The target was cytochrome c-551: MKSYLLATSASVLALGAVATASADPVALATQRGCMACHQIETKVVGPAYKEVAAKYKGQADAVAALSAKVKAGGSGVWGPVPMPPNAHVSDEDIKVIVEWVMSL

The starting design was an 86-residue minibinder: MSAAEQAIRALLQRPAITRRDRRGLERLIRLMKTDAAGYRRQLRRLRIYFRRKLRRYERRGASAESINYASQALLLAEHLERRANQ

The site combined a helical patch of the target, around T30 and M35 to C37, with loops carrying G33, T42, V44, V45 and P84 to H88. Binder helix 1 lay across target M35 and A36, while helix 4 reached from target H88 past P84 to V44 and V45. All structures and effects on binding described here were computed, and none was tested experimentally. Each round mutated the incumbent, meaning the best binder up to that point.

Round 1 made A7S in helix 1, where the alanine rested on target A36. With this mutation, engagement of the target was predicted to improve. The serine kept that contact and added hydrogen bonds to the target's A36 backbone and to Q39, probably because a hydroxyl could reach both while adding little bulk. The variant became the incumbent.

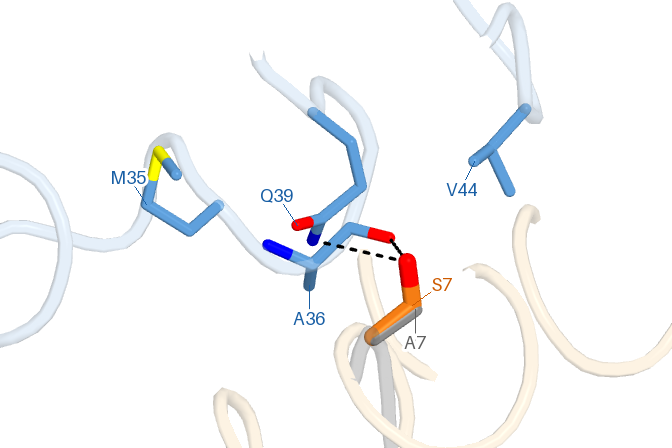
A7S, with the old side chain in gray, the new one in orange, and target M35, A36, Q39 and V44 in blue. These views use one predicted model apiece and draw its polar contacts as dashes; the description keeps to bonds found in a majority of the models.

Round 2 tried E65A in helix 4, at a glutamate lying against target H88. The change seemed to do little to predicted binding, and the incumbent stayed. Alanine still reached H88, although binder A64 no longer did, which suggested that the carboxylate contributed little.

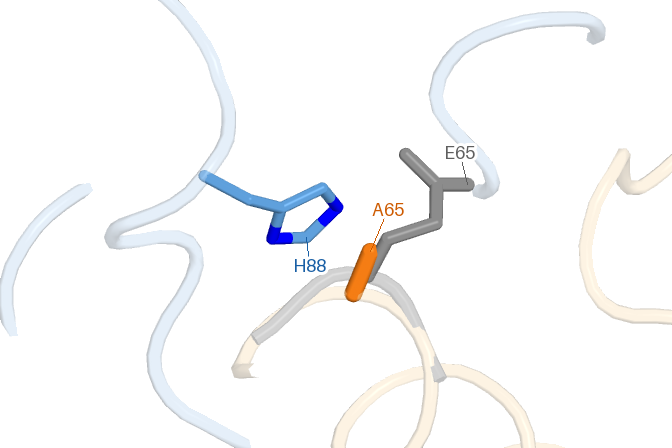
E65A beside target H88.

Round 3 paired Q6R in helix 1 with S71Q in helix 4. The old glutamine had only grazed target Q39, and the serine had touched target P84. The pair was judged stabilizing for the modelled complex and was carried forward. Binder R6 now lay against Q39 and Q71 stayed on P84, although binder A10 and Q72 lost contact with target A36 and C37, respectively. The longer side chains may have covered their partners better, but neither was tested alone.

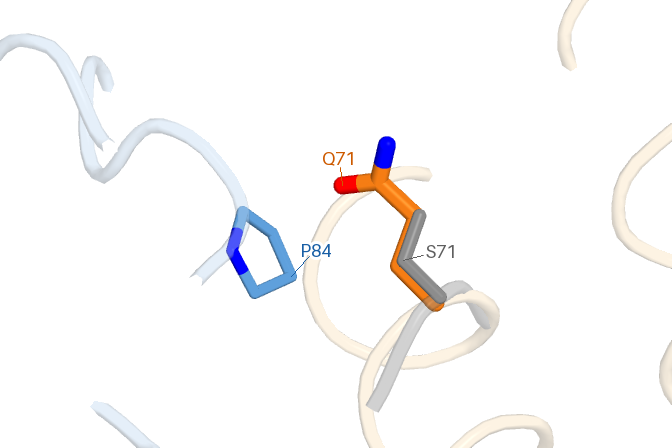
S71Q beside target P84.

Round 4 combined E65F and Q71E, at residues touching target H88 and P84, respectively. The predicted outcome was a large loss of affinity, and both were dropped. Each new side chain kept its partner, and the two contacts lost in round 3 returned, while binder A64 left target H88. These shifts did not explain so large a loss.

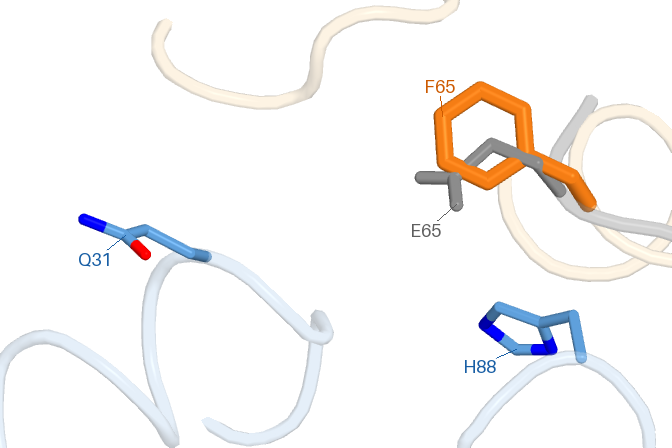
E65F with target Q31 and H88.

Round 5 made S7E and R14I. The serine had hydrogen-bonded to target A36 and Q39, and the arginine, in the loop after helix 1, had rested on target G33. A binder carrying both was expected to engage far more weakly, and the pair was rejected. The model could not place it reliably on the target. Losing the serine's hydroxyl or the arginine's polar reach could each have contributed.

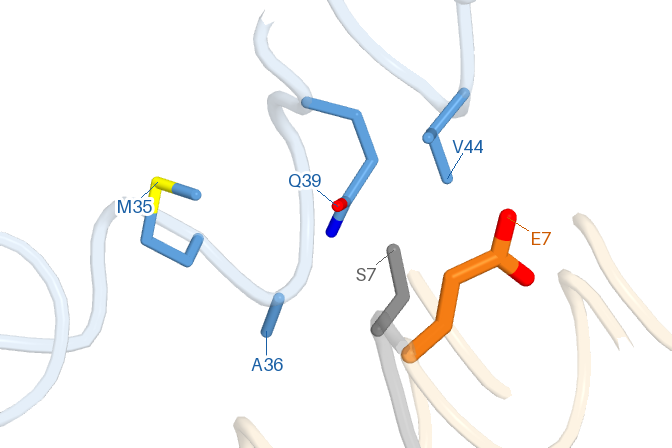
S7E with target M35, A36, Q39 and V44.

Round 6 tested R14H alone, again replacing the arginine over target G33. This seemed to hurt predicted binding, so arginine stayed. Histidine only brushed target G33 and H88, perhaps being too short to lie across the surface. Binder R6 gained a hydrogen bond to target Q39, but binder H79 lost its bond to the target V44 backbone and binder A64 lost its contact with H88.

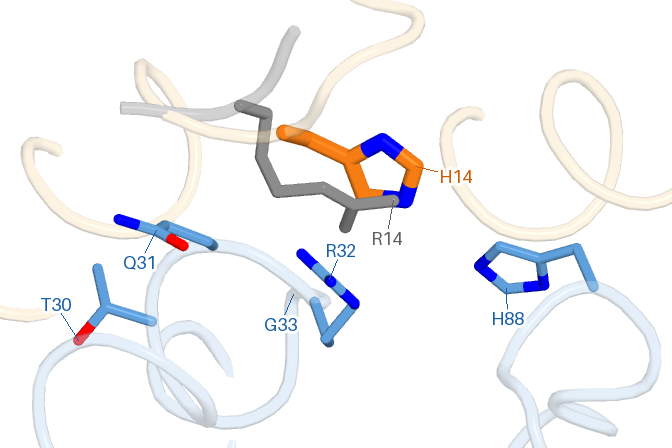
R14H with target T30 to G33 and H88.

Round 7 introduced L76K in helix 4, where leucine made only marginal contact with target A36, V44 and V45. The computed verdict was strongly destabilizing for binding, and leucine was retained. No dependable bound arrangement emerged. A charge was probably ill suited to those nonpolar neighbors, or the leucine may have supported the binder's own fold.

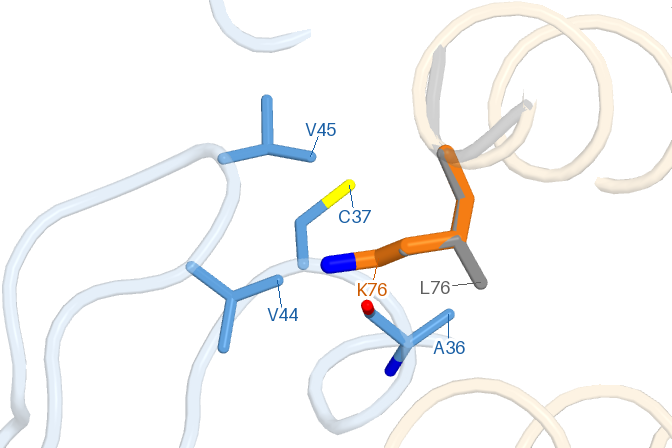
L76K laid onto the incumbent's pose, near target A36, C37, V44 and V45.

Round 8 joined A10I, at an alanine touching target M35, with Q72F, at a glutamine hydrogen-bonded to the target G33 backbone. The prediction was a steep fall in affinity, and neither was kept. Isoleucine contacted target T30, M35 and A36, while phenylalanine lay on target G33 and P84 without the hydrogen bond. Binder A3 and R6 gained bonds to target Q39, but helix 1 lost its contacts from A3 to target T42 and from Q13 to target T30. Either added bulk or the missing hydrogen bond may have outweighed the new packing.

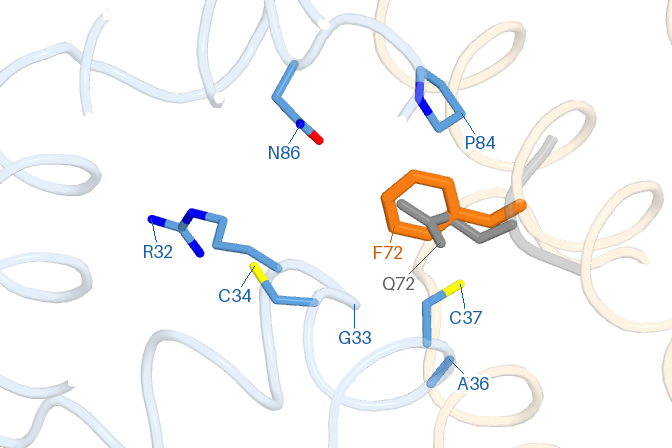
Q72F among target G33, C37, P84 and N86.

Round 9 applied S7E alone to the serine bonded to target A36 and Q39. With glutamate there, engagement was predicted to be severely impaired, and the incumbent stood. The binder had no well-defined position on the target. This mutation was therefore sufficient for a loss like that in round 5, plausibly because glutamate is longer and its carboxylate cannot donate a hydrogen bond.

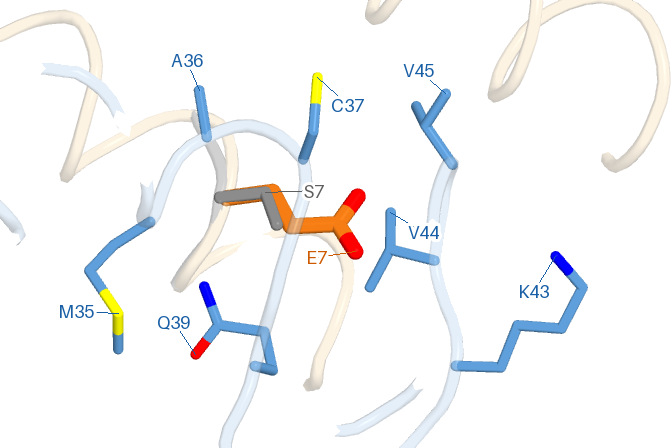
S7E overlaid on the incumbent's pose, near target A36, Q39, K43 and V44.

Round 10 brought together A36P and Q72R. The binder's own A36, in helix 3, had no lasting contact with the target, while Q72 bonded to the target G33 backbone. The changes seemed to help predicted binding, and both entered the incumbent. Arginine kept that bond, added one to target N86, and lay against target G33, C37 and P84. Binder R14 also gained a bond to the target Q31 backbone. Arginine's length and multiple donors made Q72R the likelier cause, though an indirect effect of the proline could not be excluded.

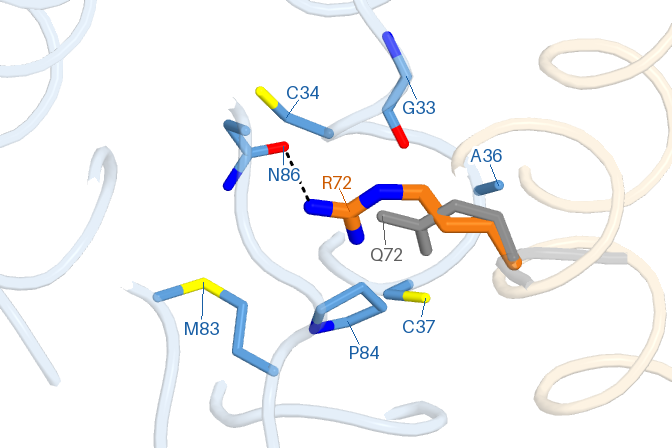
Q72R among target G33, C37, P84 and N86.

Round 11 made S7F and H79Y. The serine had bonded to target A36 and Q39, while the histidine, in helix 4, had bonded to the target V44 backbone and touched V44 and V45. The model rated the pair strongly destabilizing for binding, and it was discarded. The placement was too uncertain to read contacts from. Phenylalanine probably crowded the serine's niche, and the tyrosine's share was unknown.

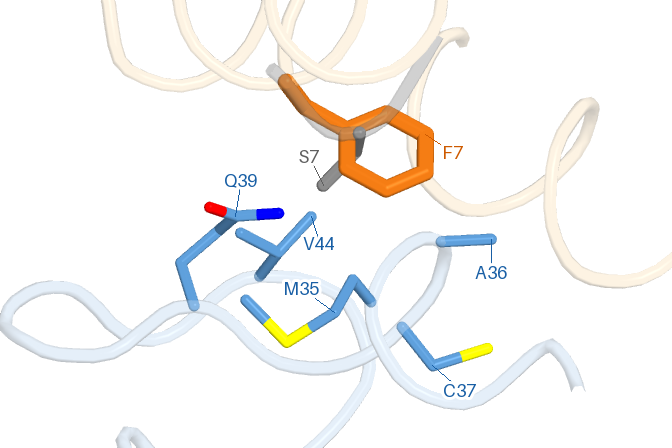
S7F laid onto the incumbent's pose, near target M35, A36, Q39 and V44.

Round 12 combined S7E and H79M, replacing the same hydrogen-bond partners of target A36, Q39 and V44. The predicted result was a large drop in affinity, so the incumbent remained. No credible complex was obtained. Since S7E had done similar damage alone, the round said little about methionine.

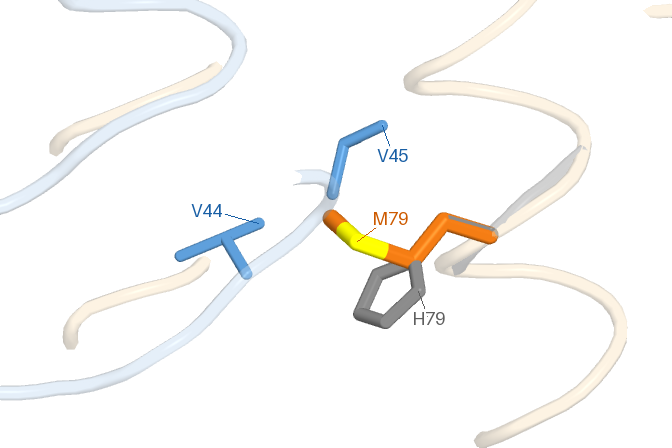
H79M overlaid on the incumbent's pose, beside target V44 and V45.

Round 13 tried A10R, where the incumbent's alanine sat against target M35 and A36. A binder with this arginine was expected to engage much less well, and it was set aside. The model found no reliable way to seat it. A long, charged side chain probably could not fit where helix 1 passed so close to the target, and the result with isoleucine in round 8 was consistent with limited room.

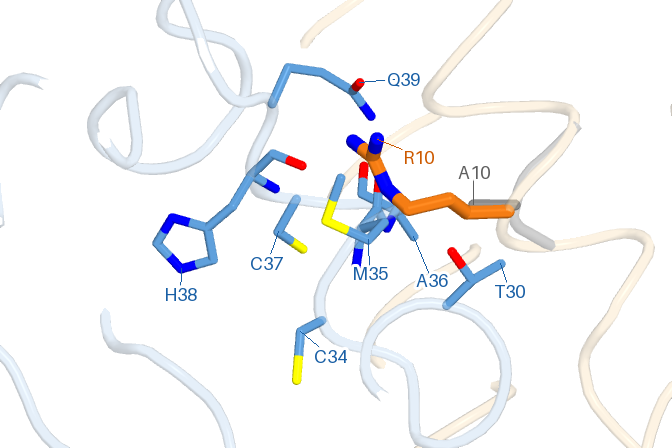
A10R laid onto the incumbent's pose, near target T30, M35, A36 and Q39.

Round 14 paired R6F, at the arginine against target Q39, with L76Y, at the leucine skimming target A36, V44 and V45. The pair seemed to hurt predicted binding badly and was not adopted. Its bound geometry was unresolved. Either ring might have fitted poorly, and this round could not separate them.

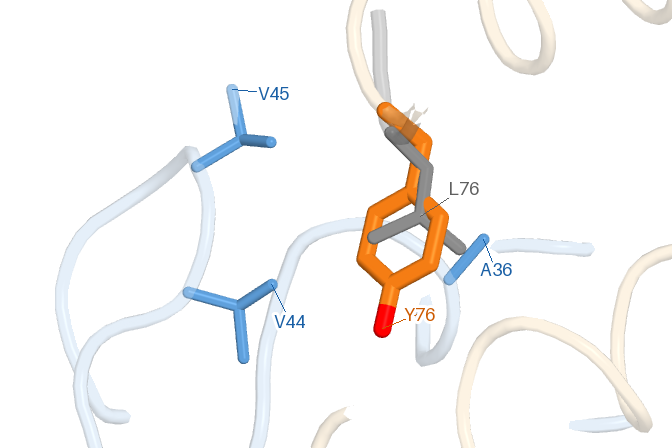
L76Y with target A36, V44 and V45.

Round 15 made R6I and the reversion R72Q. The first arginine had touched target Q39, and the second had bridged target G33, C37, P84 and N86. The computed verdict was a much less stable complex, and both arginines stayed. Isoleucine still met Q39, but glutamine kept only the G33 backbone bond. Binder R14 and P15 also lost their contacts in the target's Q31 and R32 region. This supported a central role for binder R72, without clearing R6I.

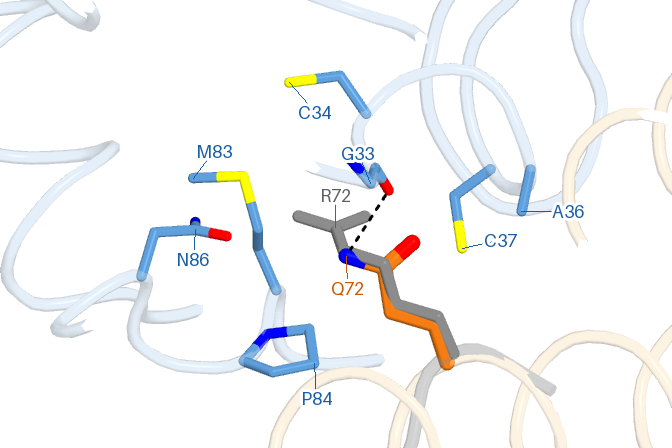
R72Q among target G33, C37, P84 and N86.

Round 16 combined S7Q, at the serine bonded to target A36 and Q39, with R72S, at the arginine bonded to target G33 and N86. A major loss of affinity was predicted, and the variant was dropped. No trustworthy interface could be modelled. Glutamine may have been too long for the first position and serine too short for the second.

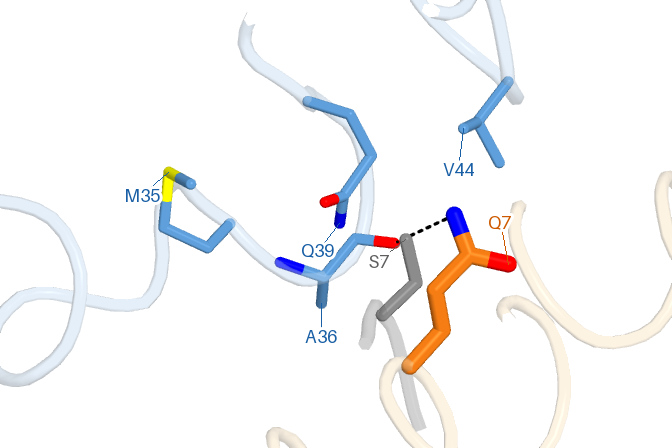
S7Q with target M35, A36, Q39 and V44.

Round 17 introduced N68F and L76I in helix 4. The asparagine had bonded to the target's P85 backbone and N86 and touched H88, while the leucine had grazed target A36, V44 and V45. With both mutations, engagement was predicted to be far weaker, and neither was retained. Phenylalanine contacted target G33, N86 and H88 without hydrogen bonds, and isoleucine met target A36 and C37. Binder R14 lost its hold on target Q31 to G33. The new nonpolar contacts apparently did not repay these losses, though the blame could not be divided.

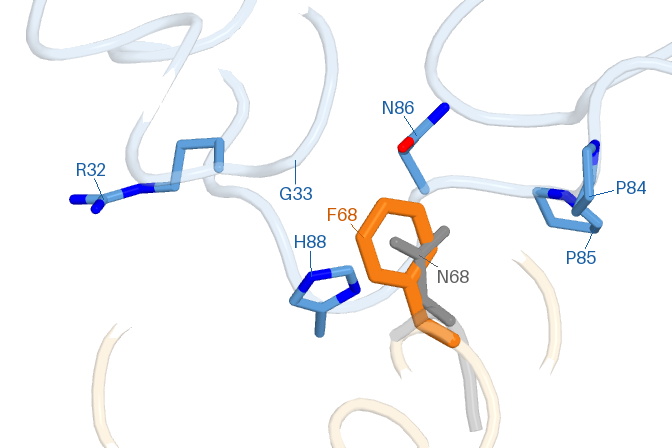
N68F among target G33, P85, N86 and H88.

Round 18 made L11A and L76Q, replacing a helix 1 leucine that rested on target A36 and the leucine at the edge of target A36, V44 and V45. The changes appeared very harmful to predicted binding, and the incumbent was kept. The model gave no convincing placement. Removing two leucines may have weakened the nonpolar surface around target A36 or the packing of the binder's helices.

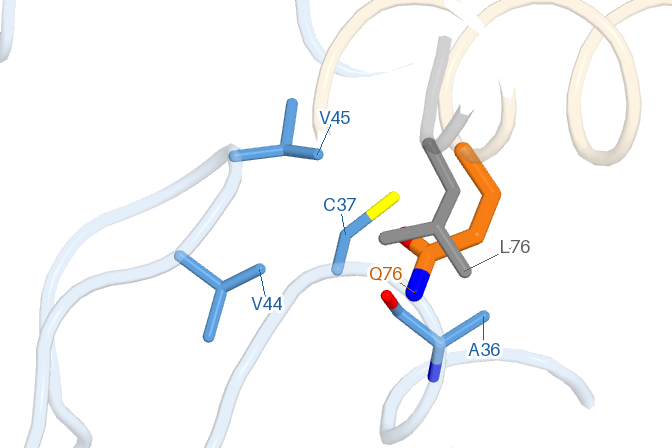
L76Q overlaid on the incumbent's pose, near target A36, C37, V44 and V45.

Round 19 tested L76Y alone, at the leucine lightly touching target A36, V44 and V45. It was computed to be strongly destabilizing for binding and was rejected. The binder's position was again uncertain, so tyrosine sufficed for a loss like that in round 14. Taken with the lysine, isoleucine and glutamine variants, this suggested that leucine's shape mattered along with its nonpolar character, for reasons its sparse target contacts did not reveal.

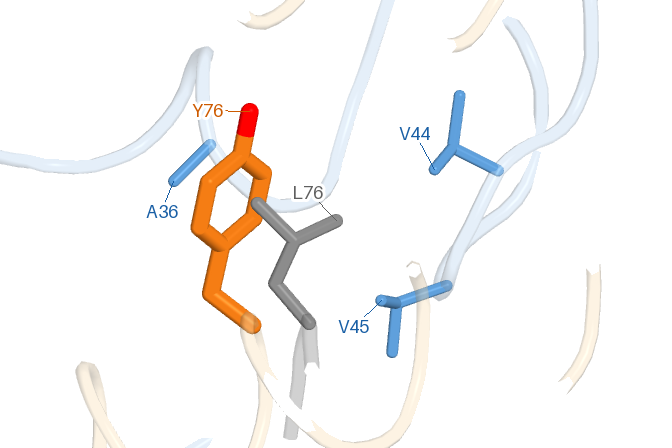
L76Y laid onto the incumbent's pose, near target A36, V44 and V45.

The best design came from round 10 and carried Q6R, A7S, A36P, S71Q and Q72R. Its interface was modelled with confidence, and it was predicted to bind far better than the start.

Its sequence was: MSAAERSIRALLQRPAITRRDRRGLERLIRLMKTDPAGYRRQLRRLRIYFRRKLRRYERRGASAESINYAQRALLLAEHLERRANQ

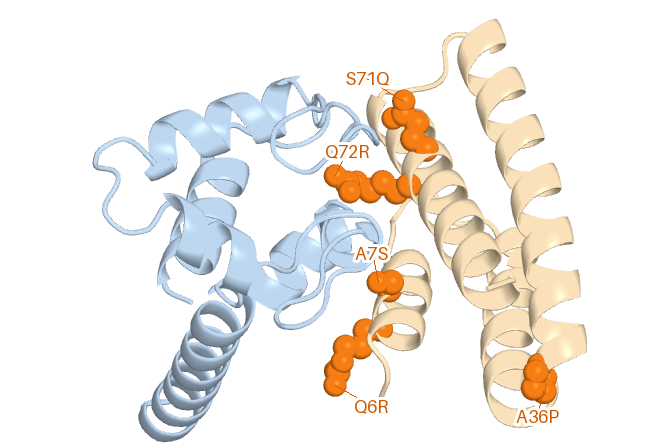
The whole final complex, with the target in pale blue, the binder in pale orange, and side chains that differ from the start as orange spheres.

The predictions favored small side chains where helix 1 crossed target M35 and A36: alanine at binder position 10, and serine at 7 to bond with the target's A36 backbone and Q39. They favored long, polar side chains around target G33, with arginine at 14 reaching the target Q31 backbone and arginine at 72 bridging to target P84 and N86. Binder N68 and H79 supplied hydrogen bonds at either end of the helix 4 interface, and L11 and L75 supplied nonpolar contacts, although none of these was tested alone. Binder R6 and Q71 were favored as a pair, while position 65 tolerated alanine. The changes the predictions argued against were bulk or charge at 7 and 10, shorter residues at 14 and 72, and replacement of binder L76, however little it touched the target. On the evidence of double mutants, they also disfavored trading the hydrogen bonds at 68 or 72 for aromatic packing.